Design review of a nanobody against a Sphingomonadales OST-HTH/LOTUS domain-containing protein

The starting design was a nanobody of 118 residues: QVQLVESGGGLVQPGGSLRLSCVDSRSFFSNYIRNWYRQAPGKERELVAALSFAGITMYADSVKGRFTISRDNAKNTVYLQMRDLKPEDTAVYYCNLRRATGEPAEPWGQGTQVTVSS

Its target was an OST-HTH/LOTUS domain-containing protein from Sphingomonadales, or possibly one domain of it: PASPPTAAAAAAAPAPAGTGAAVDPEVVRLLIDAYDEAKRDERGFVALGPVGQRVGNRSSFDVRNYGFKRLSDLVAAIPNFTTEVREGGQTWIKRIR

Backbone model:
Amino acid sequence: PASPPTAAAAAAAPAPAGTGAAVDPEVVRLLIDAYDEAKRDERGFVALGPVGQRVGNRSSFDVRNYGFKRLSDLVAAIPNFTTEVREGGQTWIKRIR
Amino acid sequence: QVQLVESGGGLVQPGGSLRLSCVDSRSFFSNYIRNWYRQAPGKERELVAALSFAGITMYADSVKGRFTISRDNAKNTVYLQMRDLKPEDTAVYYCNLRRATGEPAEPWGQGTQVTVSS
């Protein structure tokens, strides 16, 4: 295995890279802007794919810079959206008000 | 005792400060988003602040810059530090947990009363 169960003992000098330690407020703003521009369904949900494309077209955004493998994981970790998985495994998001 | 217990409310003068606490009686790490809501008499319950398991925060515009949500993982406690309190902040404050994905929100606790009056 690459590391012990706790990374706190490794190296000891720098603060450990933690989940969500620095999701940039600008990224959250980009997600909100993309959500606001997308066509919402009757329940207020938008498919995550188009949202992600809009963010990616407008920035050098990469979820891996924030410790996430997928955009759906990042969106699930911020308080601004609720997520819903629909048929076919597609993630849909709705802004929390 | 109960799953979520709010405390720290009270009577305070305008401009004053209070720190609210919410304790999860079960000892486990959480993938939940931690929320503070408030409800004034005759009004709908409104979201005041949220803190995700990843440390990301959200605040209502009416409290931004005055309220701070935080947590103490060792104590399974979420705090709401309220500064520069105003009469319009008078309400019962509730903490609530929700999952980021399709699961129902946790039930509401009994809340803690905050009264801002001269």
């Amino acid at each position: 295995p690459a590391s012990p169960p706790t990374a706190a003992a490794a190296a000891a000098a720098p603060a450990p890279a933690g989940t969500g330690a620095a999701v940039d407020p600008e990224v959250v703003r980009l997600l909100i802007d993309a959500y606001d521009e997308a066509k919402r369904d009757e329940r207020g949900f938008v498919a995550l794919g188009p949202v992600g494309q809009r963010v990616g077209n407008r920035s050098s955004f990469d979820v891996r810079n924030y410790g996430f493998k997928r955009l759906s994981d990042l969106v699930a970790a911020i308080p601004n959206f609720t997520t819903e998985v629909r048929e076919g495994g597609q993630t849909w998001i709705k802004r929390i008000r | 005792q109960v799953q979520l217990v709010e405390s720290g409310g009270g009577l305070v003068q305008p401009g004053g400060s209070l720190r609210l606490s919410c304790v999860d009686s079960r000892s486990f790490f959480s993938n939940y988003i931690r929320n503070w809501y408030r409800q004034a008499p005759g009004k709908e319950r409104e979201l005041v602040a949220a803190l995700s398991f990843a440390g990301i925060t959200m605040y209502a515009d009416s409290v931004k810059g005055r309220f701070t949500i935080s947590r103490d993982n060792a104590k399974n406690t979420v705090y709401l530090q309220m500064r520069d309190l105003k009469p319009e902040d008078t309400a019962v404050y509730y903490c609530n947990l929700r999952r980021a994905t399709g699961e129902p929100a946790e039930p509401w606790g009994q809340g803690t009363q905050v009264t801002v009056s001269s």

All structures and changes in binding described here were computed, not measured. Numbering is sequential along each chain and follows no antibody scheme.

The binder sat on the target's Ala76 to Thr83 stretch, where a helix runs through a loop into a strand. Binder Ile33 in CDR1 and Ala50, Ile56 and Met58 in CDR2 gathered around target Pro79, while binder Ser52 and Phe53 met target Ala77. From CDR3, Arg98 hydrogen-bonded to the target's backbone, and Ala100 lay against target Ala76 and Thr83. Each variant was made by mutating the baseline, meaning the best binder at that point.

1. Ser52Arg and Ile56Phe changed CDR2, where Ser52 had hydrogen-bonded to the backbone of target Ala77 and Ile56 had rested on target Val23, Ala77, Ile78 and Pro79. Given these mutations, predicted binding dropped far below that of the starting design, which remained the baseline. The variant could not be placed reliably on the target. Both new side chains were larger, and either may have crowded a close fit.

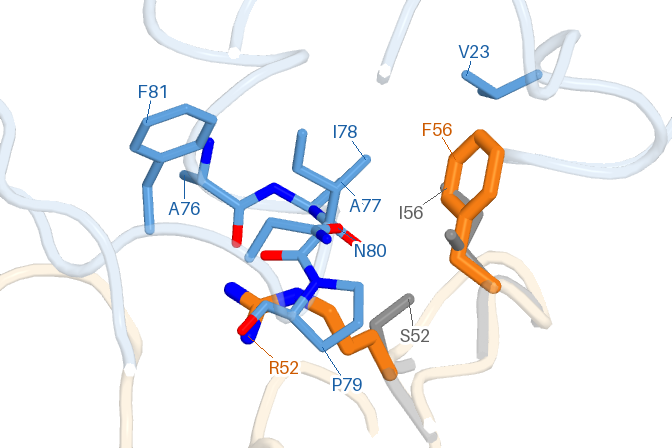
Ser52Arg and Ile56Phe laid onto the baseline pose near target Val23, Ala77 and Pro79, with old side chains gray, new ones orange and target residues blue. Dashes in these pictures mark polar contacts in a single prediction; some don't hold up in repeat predictions, and the text doesn't count them.

2. Ser52Phe replaced the serine beside target Ala77 and Ile78, and Ala100Asp replaced the alanine that touched target Ala76 and bonded through its backbone to target Thr83. It seemed that the pair left predicted affinity much lower. No dependable pose emerged. Phenylalanine lacks serine's hydroxyl, and aspartate would bring a charge to a nonpolar contact, so either could have been responsible.

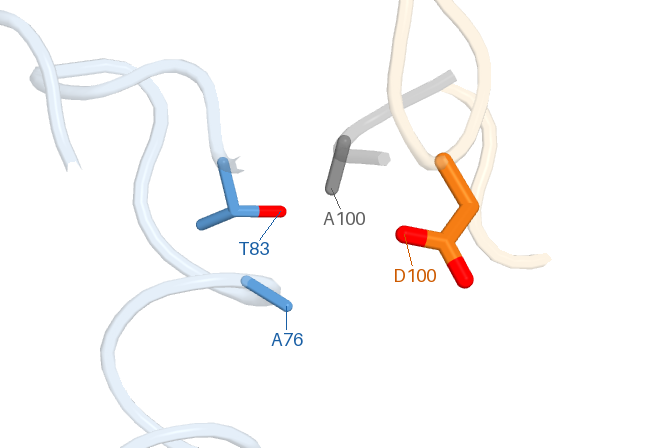
Ala100Asp laid onto the baseline pose, with target Ala76 and Thr83.

3. Ile33Asp altered a residue lying on target Pro79, while Arg98Asn altered one that bonded to the backbone of target Pro79 and Phe81 and touched target Ile96. As for binding, this variant was predicted to hold the target far more loosely, and its position was uncertain. Aspartate is a poor partner for a proline ring, and asparagine was probably too short to reach where arginine had.

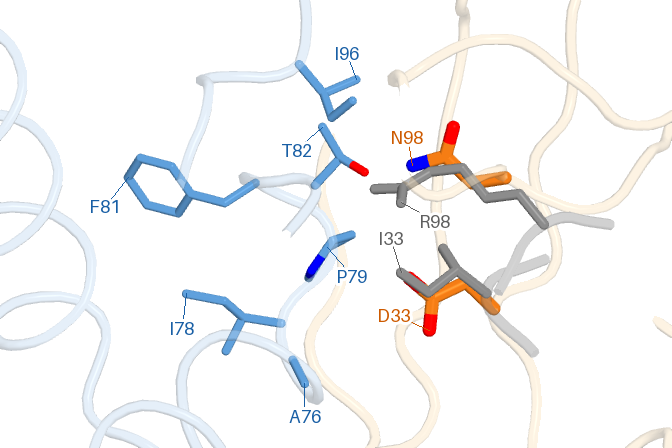
Ile33Asp and Arg98Asn laid onto the baseline pose, with target Pro79, Phe81 and Ile96.

4. Ile56Thr put a smaller, polar residue at the contact with target Val23 and Ile78, and Arg98Glu reversed the charge facing the backbone of target Pro79 and Phe81. Were the binder to take on both, the expected result would be a large loss of binding. New contacts could not be assigned. Arginine can donate hydrogen bonds to backbone carbonyls, whereas glutamate would probably repel them, and threonine may also have weakened the nonpolar packing.

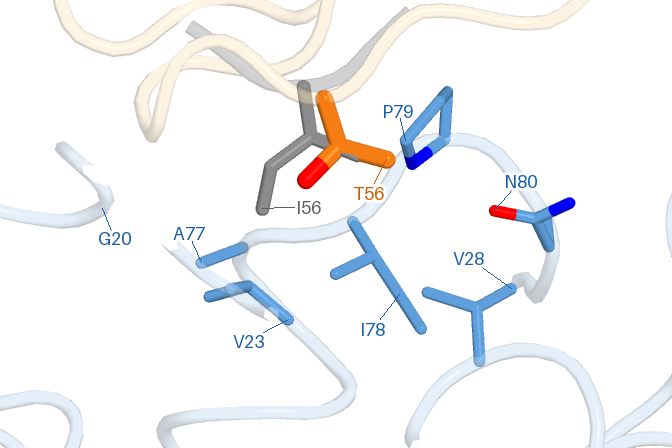
Ile56Thr laid onto the baseline pose, with target Val23, Ile78 and Pro79.

5. Phe53Glu removed the ring resting on target Ala77, and Thr57Ile changed a residue that only grazed target Pro79. Against the target, the variant was predicted to perform far worse than the baseline, with no clear binding position. Exchanging an aromatic surface for a charge beside a methyl group was a plausible cause, although the mutations were not separated.

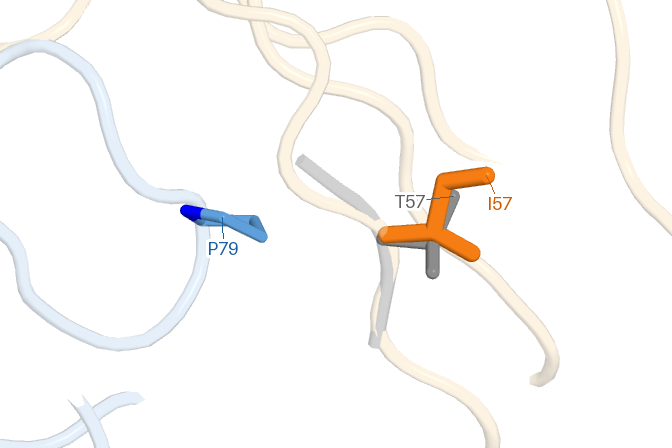
Thr57Ile laid onto the baseline pose, with target Pro79.

6. Ala54Leu enlarged a CDR2 residue in faint contact with target Ala77, and Arg98Asn shortened the side chain bonded to target Pro79 and Phe81. Modelled binding after these mutations deteriorated sharply, and the pose was unreliable. Arg98Asn had now accompanied large losses with different partners, which pointed toward the arginine's hydrogen bonds without clearing the leucine.

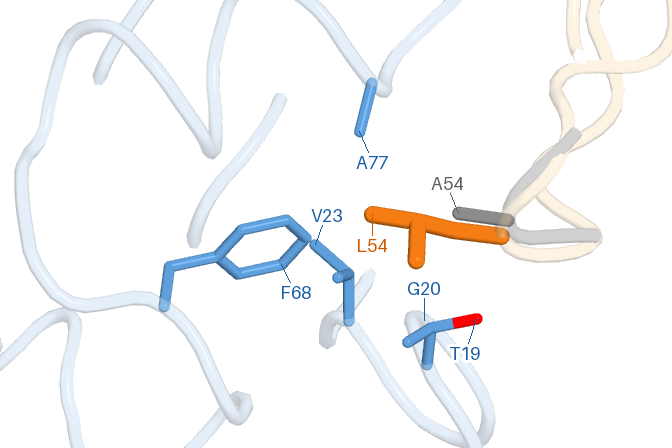
Ala54Leu laid onto the baseline pose, with target Val23, Phe68 and Ala77.

7. Arg98Tyr and Gly102Glu both fell in CDR3, where the arginine had reached target Pro79, Phe81 and Ile96 and the glycine had made no lasting contact. With this pair, computed binding fell steeply, and no trustworthy placement was found. Tyrosine is large and can donate a hydrogen bond, but its rigid ring probably could not reproduce arginine's geometry. Losing glycine may also have altered the loop.

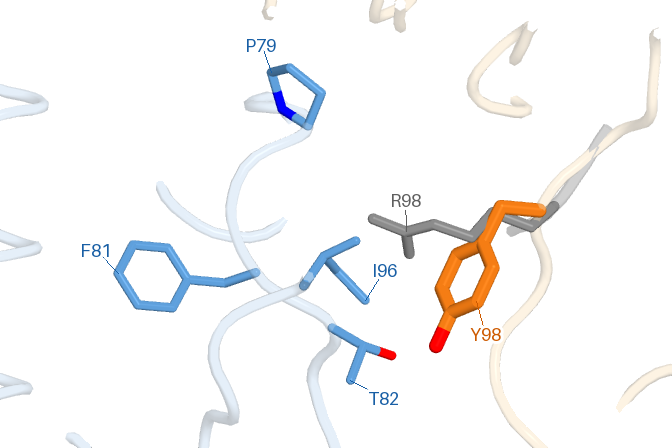
Arg98Tyr laid onto the baseline pose, with target Pro79, Phe81 and Ile96.

8. Phe53His made the ring on target Ala77 smaller and more polar, and Ala100Gln lengthened the residue beside target Ala76 and Thr83. The mutations appeared to leave predicted affinity lower, though less severely than the earlier ones. The pose was again uncertain. Histidine may have retained some ring packing, but there were no reliable contacts to explain the milder loss.

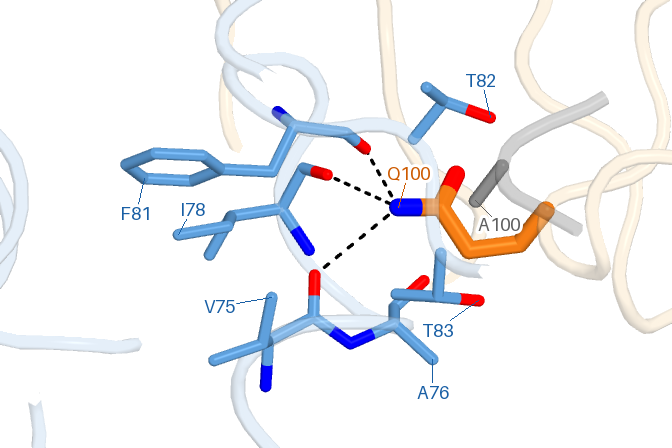
Ala100Gln, with target Ala76, Phe81 and Thr83.

9. Ser52Gly removed the side chain bonded to the backbone of target Ala77, and Thr101Ala trimmed a CDR3 residue that brushed target Thr83. This variant was predicted to bind much more loosely and had no well-defined position. Since both residues became smaller, crowding was an unlikely explanation. Loss of the serine hydroxyl, shared with variants 1 and 2, fitted better.

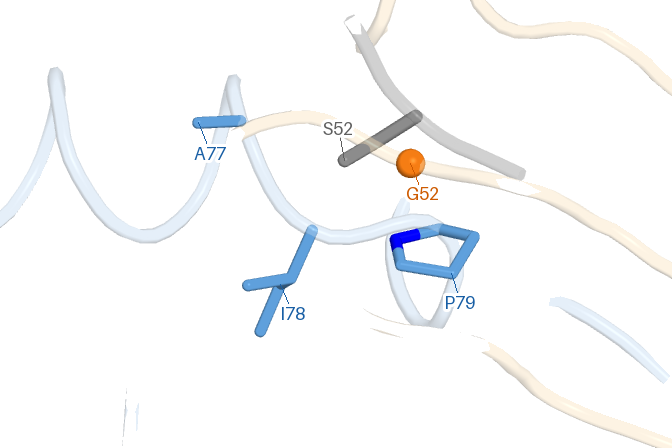
Ser52Gly laid onto the baseline pose, with target Ala77, Ile78 and Pro79.

10. Ile56Leu moved a branch in the side chain lying between target Val23 and Pro79, while Thr101Arg added a long, charged residue where threonine had skimmed target Thr83. Taking on both was expected to cost a great deal of binding. The new contacts were unresolved. Leucine preserves size and hydrophobicity, so either precise shape mattered at binder position 56 or the arginine was disruptive.

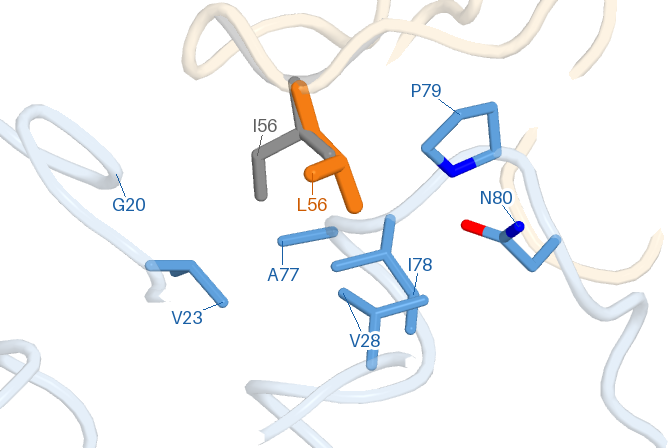
Ile56Leu laid onto the baseline pose, with target Val23, Ile78 and Pro79.

11. Ile56Val shortened the residue on target Val23 and Ile78, and Ala100Leu enlarged the one on target Ala76. In the prediction, the variant performed far worse than the baseline and lacked a credible pose. Valine may have left a gap, while leucine may have been too bulky where the binder's backbone approached target Thr83.

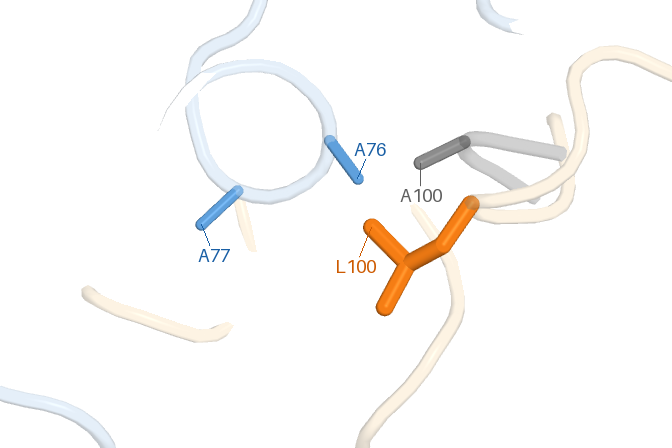
Ala100Leu, with target Ala76 and Ala77.

12. Met58Thr replaced a side chain spanning target Pro79 and Asn80, and Arg98Thr replaced the one bonded to target Pro79 and Phe81. Predicted binding deteriorated greatly, and the binder could not be positioned with confidence. Both mutations exchanged a long, flexible residue for a short, branched one that probably fell short of the target loop.

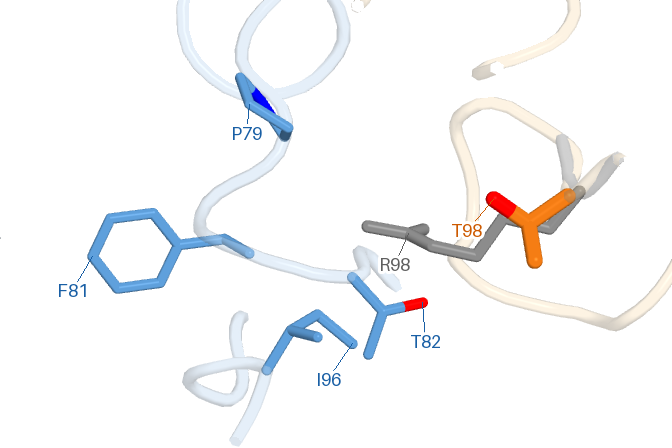
Arg98Thr laid onto the baseline pose, with target Pro79, Phe81 and Ile96.

13. Ala100Leu, at the contact with target Ala76 and Thr83, was paired with Gly102Arg, at a position with no steady partner. Given these mutations, modelled binding dropped heavily, leaving the starting design as the baseline. No reliable contacts emerged. The repeated loss with leucine suggested limited room at binder position 100, although the glycine replacement could have contributed.

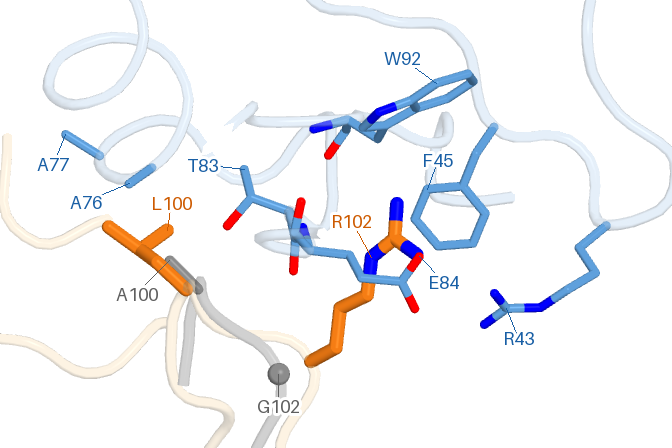
Ala100Leu and Gly102Arg laid onto the baseline pose, with target Arg43, Ala76, Thr83 and Trp92.

14. Gly55His in CDR2 and Glu106Ser in CDR3 changed residues that had no persistent contact with the target. It seemed that they left predicted affinity higher, and the variant became the baseline. Neither new residue engaged the target steadily, but the pose shifted and binder Ser52 gained contact with target Pro79. An indirect effect on loop shape or charge was possible, though the contacts did not show which mutation mattered.

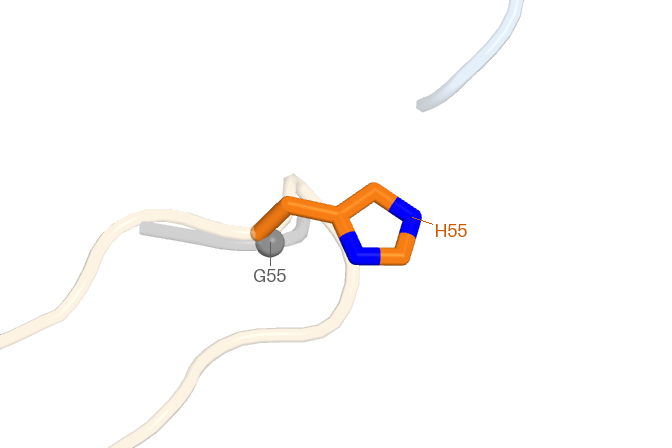
Gly55His, with the earlier binder laid onto the variant's pose and no target residue near enough to draw.

15. Asn31Ser changed a CDR1 residue without a steady contact, and Ala100Asn changed the alanine still touching target Ala76 and bonded to target Thr83. This variant was computed to bind far more loosely than the new baseline, and its placement was doubtful. Like aspartate, glutamine and leucine at binder position 100, asparagine may have projected too far to let the backbones meet.

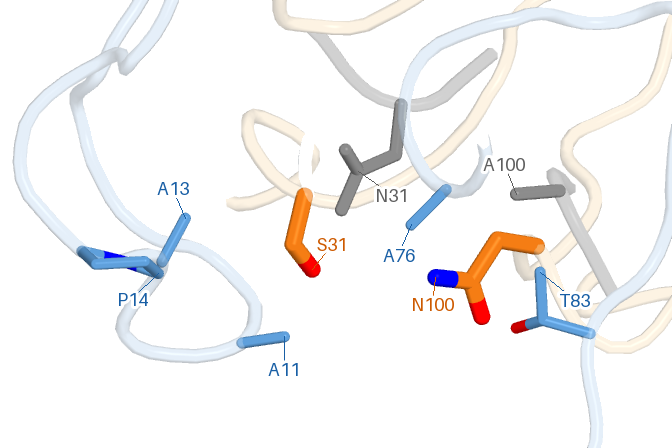
Asn31Ser and Ala100Asn, with target Ala13, Pro14, Ala76 and Thr83.

16. Ala100Pro introduced a proline at the contact with target Ala76 and Thr83, and Pro104Leu removed one from a CDR3 position with no stable contact. The expected result of taking on both was improved binding, and both were carried forward. Binder Pro100 kept the packing on target Ala76 and the backbone bond to target Thr83. Binder Leu104 found no steady partner, and Ser52 lost its contact with target Pro79. Proline's compact ring restricts the backbone while leaving its carbonyl free to accept a hydrogen bond, so it may have steadied the loop without crowding it. An effect of Pro104Leu could not be excluded.

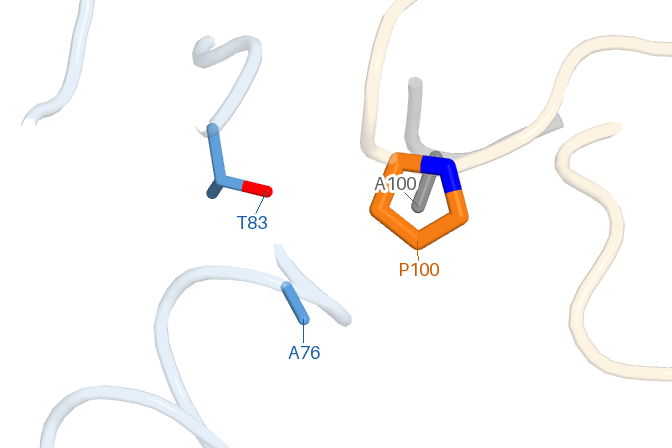
Ala100Pro, with target Ala76 and Thr83.

17. Asn31Arg in CDR1 and Ala105Val in CDR3 enlarged residues that had no regular contact with the target. The variant was predicted to perform about on par with the baseline and was not kept. Neither new side chain made a lasting contact, which probably explained why so little changed.

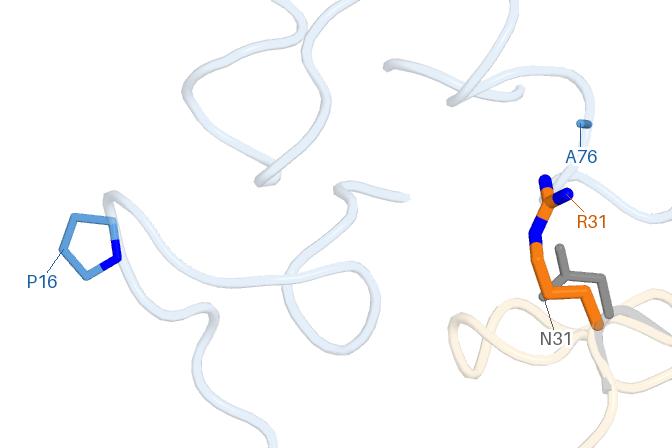
Asn31Arg, with target Pro16 and Ala76.

18. Asn31Arg was tried again, now with Phe53Trp, which enlarged the ring lying on target Ala77. Predicted binding after these mutations improved, and the variant became the baseline. Binder Trp53 covered target Ala76 as well as Ala77, binder Ser52 regained target Pro79, and binder Arg31 still had no steady partner. Since Asn31Arg had brought no gain alongside Ala105Val, the broader ring on the target helix was the likelier cause, although it was never tested alone.

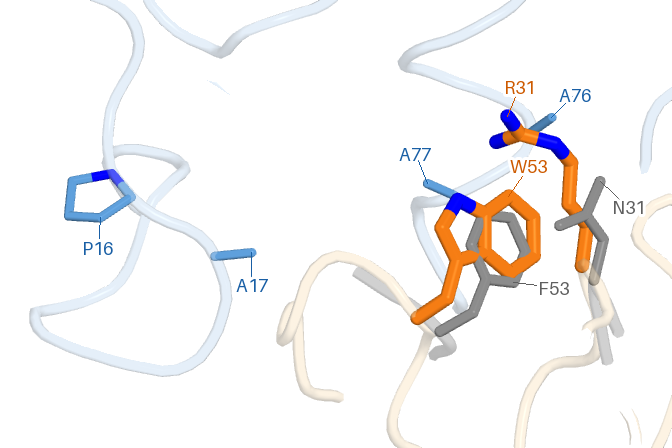
Asn31Arg and Phe53Trp, with target Pro16, Ala17, Ala76 and Ala77.

19. Trp53Gln removed the ring covering target Ala76 and Ala77, and Ile56Leu reshaped the residue on target Val23, Ile78 and Pro79. Given this pair, predicted binding dropped sharply, and the baseline stood. No dependable pose was found. The loss echoed both the earlier polar replacements at binder position 53 and the earlier leucine at position 56, so either or both may have been at fault.

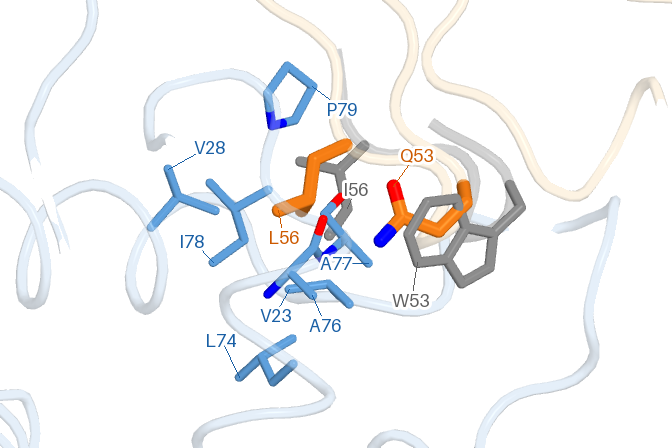
Trp53Gln and Ile56Leu laid onto the baseline pose, with target Val23, Ala76, Ala77 and Pro79.

The best design overall was variant 18: QVQLVESGGGLVQPGGSLRLSCVDSRSFFSRYIRNWYRQAPGKERELVAALSWAHITMYADSVKGRFTISRDNAKNTVYLQMRDLKPEDTAVYYCNLRRPTGELASPWGQGTQVTVSS

It carried Asn31Arg, Phe53Trp, Gly55His, Ala100Pro, Pro104Leu and Glu106Ser. It was predicted to bind far better than the starting design, and its interface was modelled with confidence.

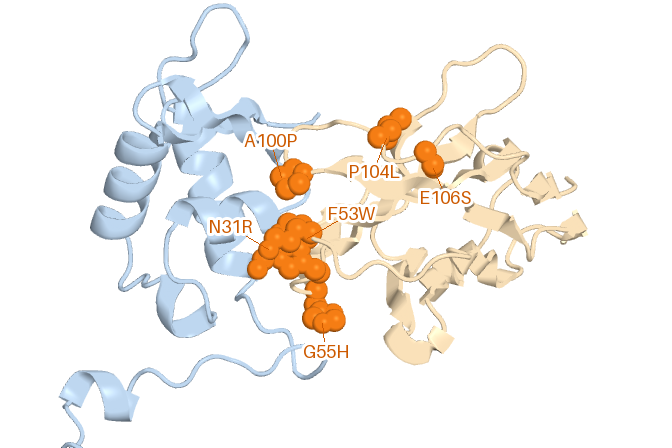
The whole final complex, with the target pale blue, the binder pale orange and the side chains that differ from the start shown as orange spheres.

The predictions favored a binder that surrounded target Pro79 with nonpolar side chains and hydrogen-bonded to the nearby target backbone. Binder Ile33, Ala50, Ile56 and Met58 supplied the packing, with Ile56 also reaching target Val23 and Ile78, and Met58 reaching target Asn80 and Ile96. The hydrogen bonds came from a small hydroxyl residue at binder position 52 to target Ala77, a long arginine at position 98 to target Pro79 and Phe81, and the backbone at position 100 to target Thr83. Against the target helix, the favored binder residues were a broad aromatic at position 53 and a compact one at position 100, with tryptophan and proline in the best design.

The predictions argued against replacing binder Ser52 or Arg98, putting polar residues at positions 33, 53 or 58, or adding a projecting side chain at position 100. Even conservative replacements of binder Ile56 appeared only in much poorer variants. Binder positions 31, 55 and 104 to 106, outside the steady interface, had more room for change. Because every variant carried a pair of mutations, these preferences for single positions remained inferences.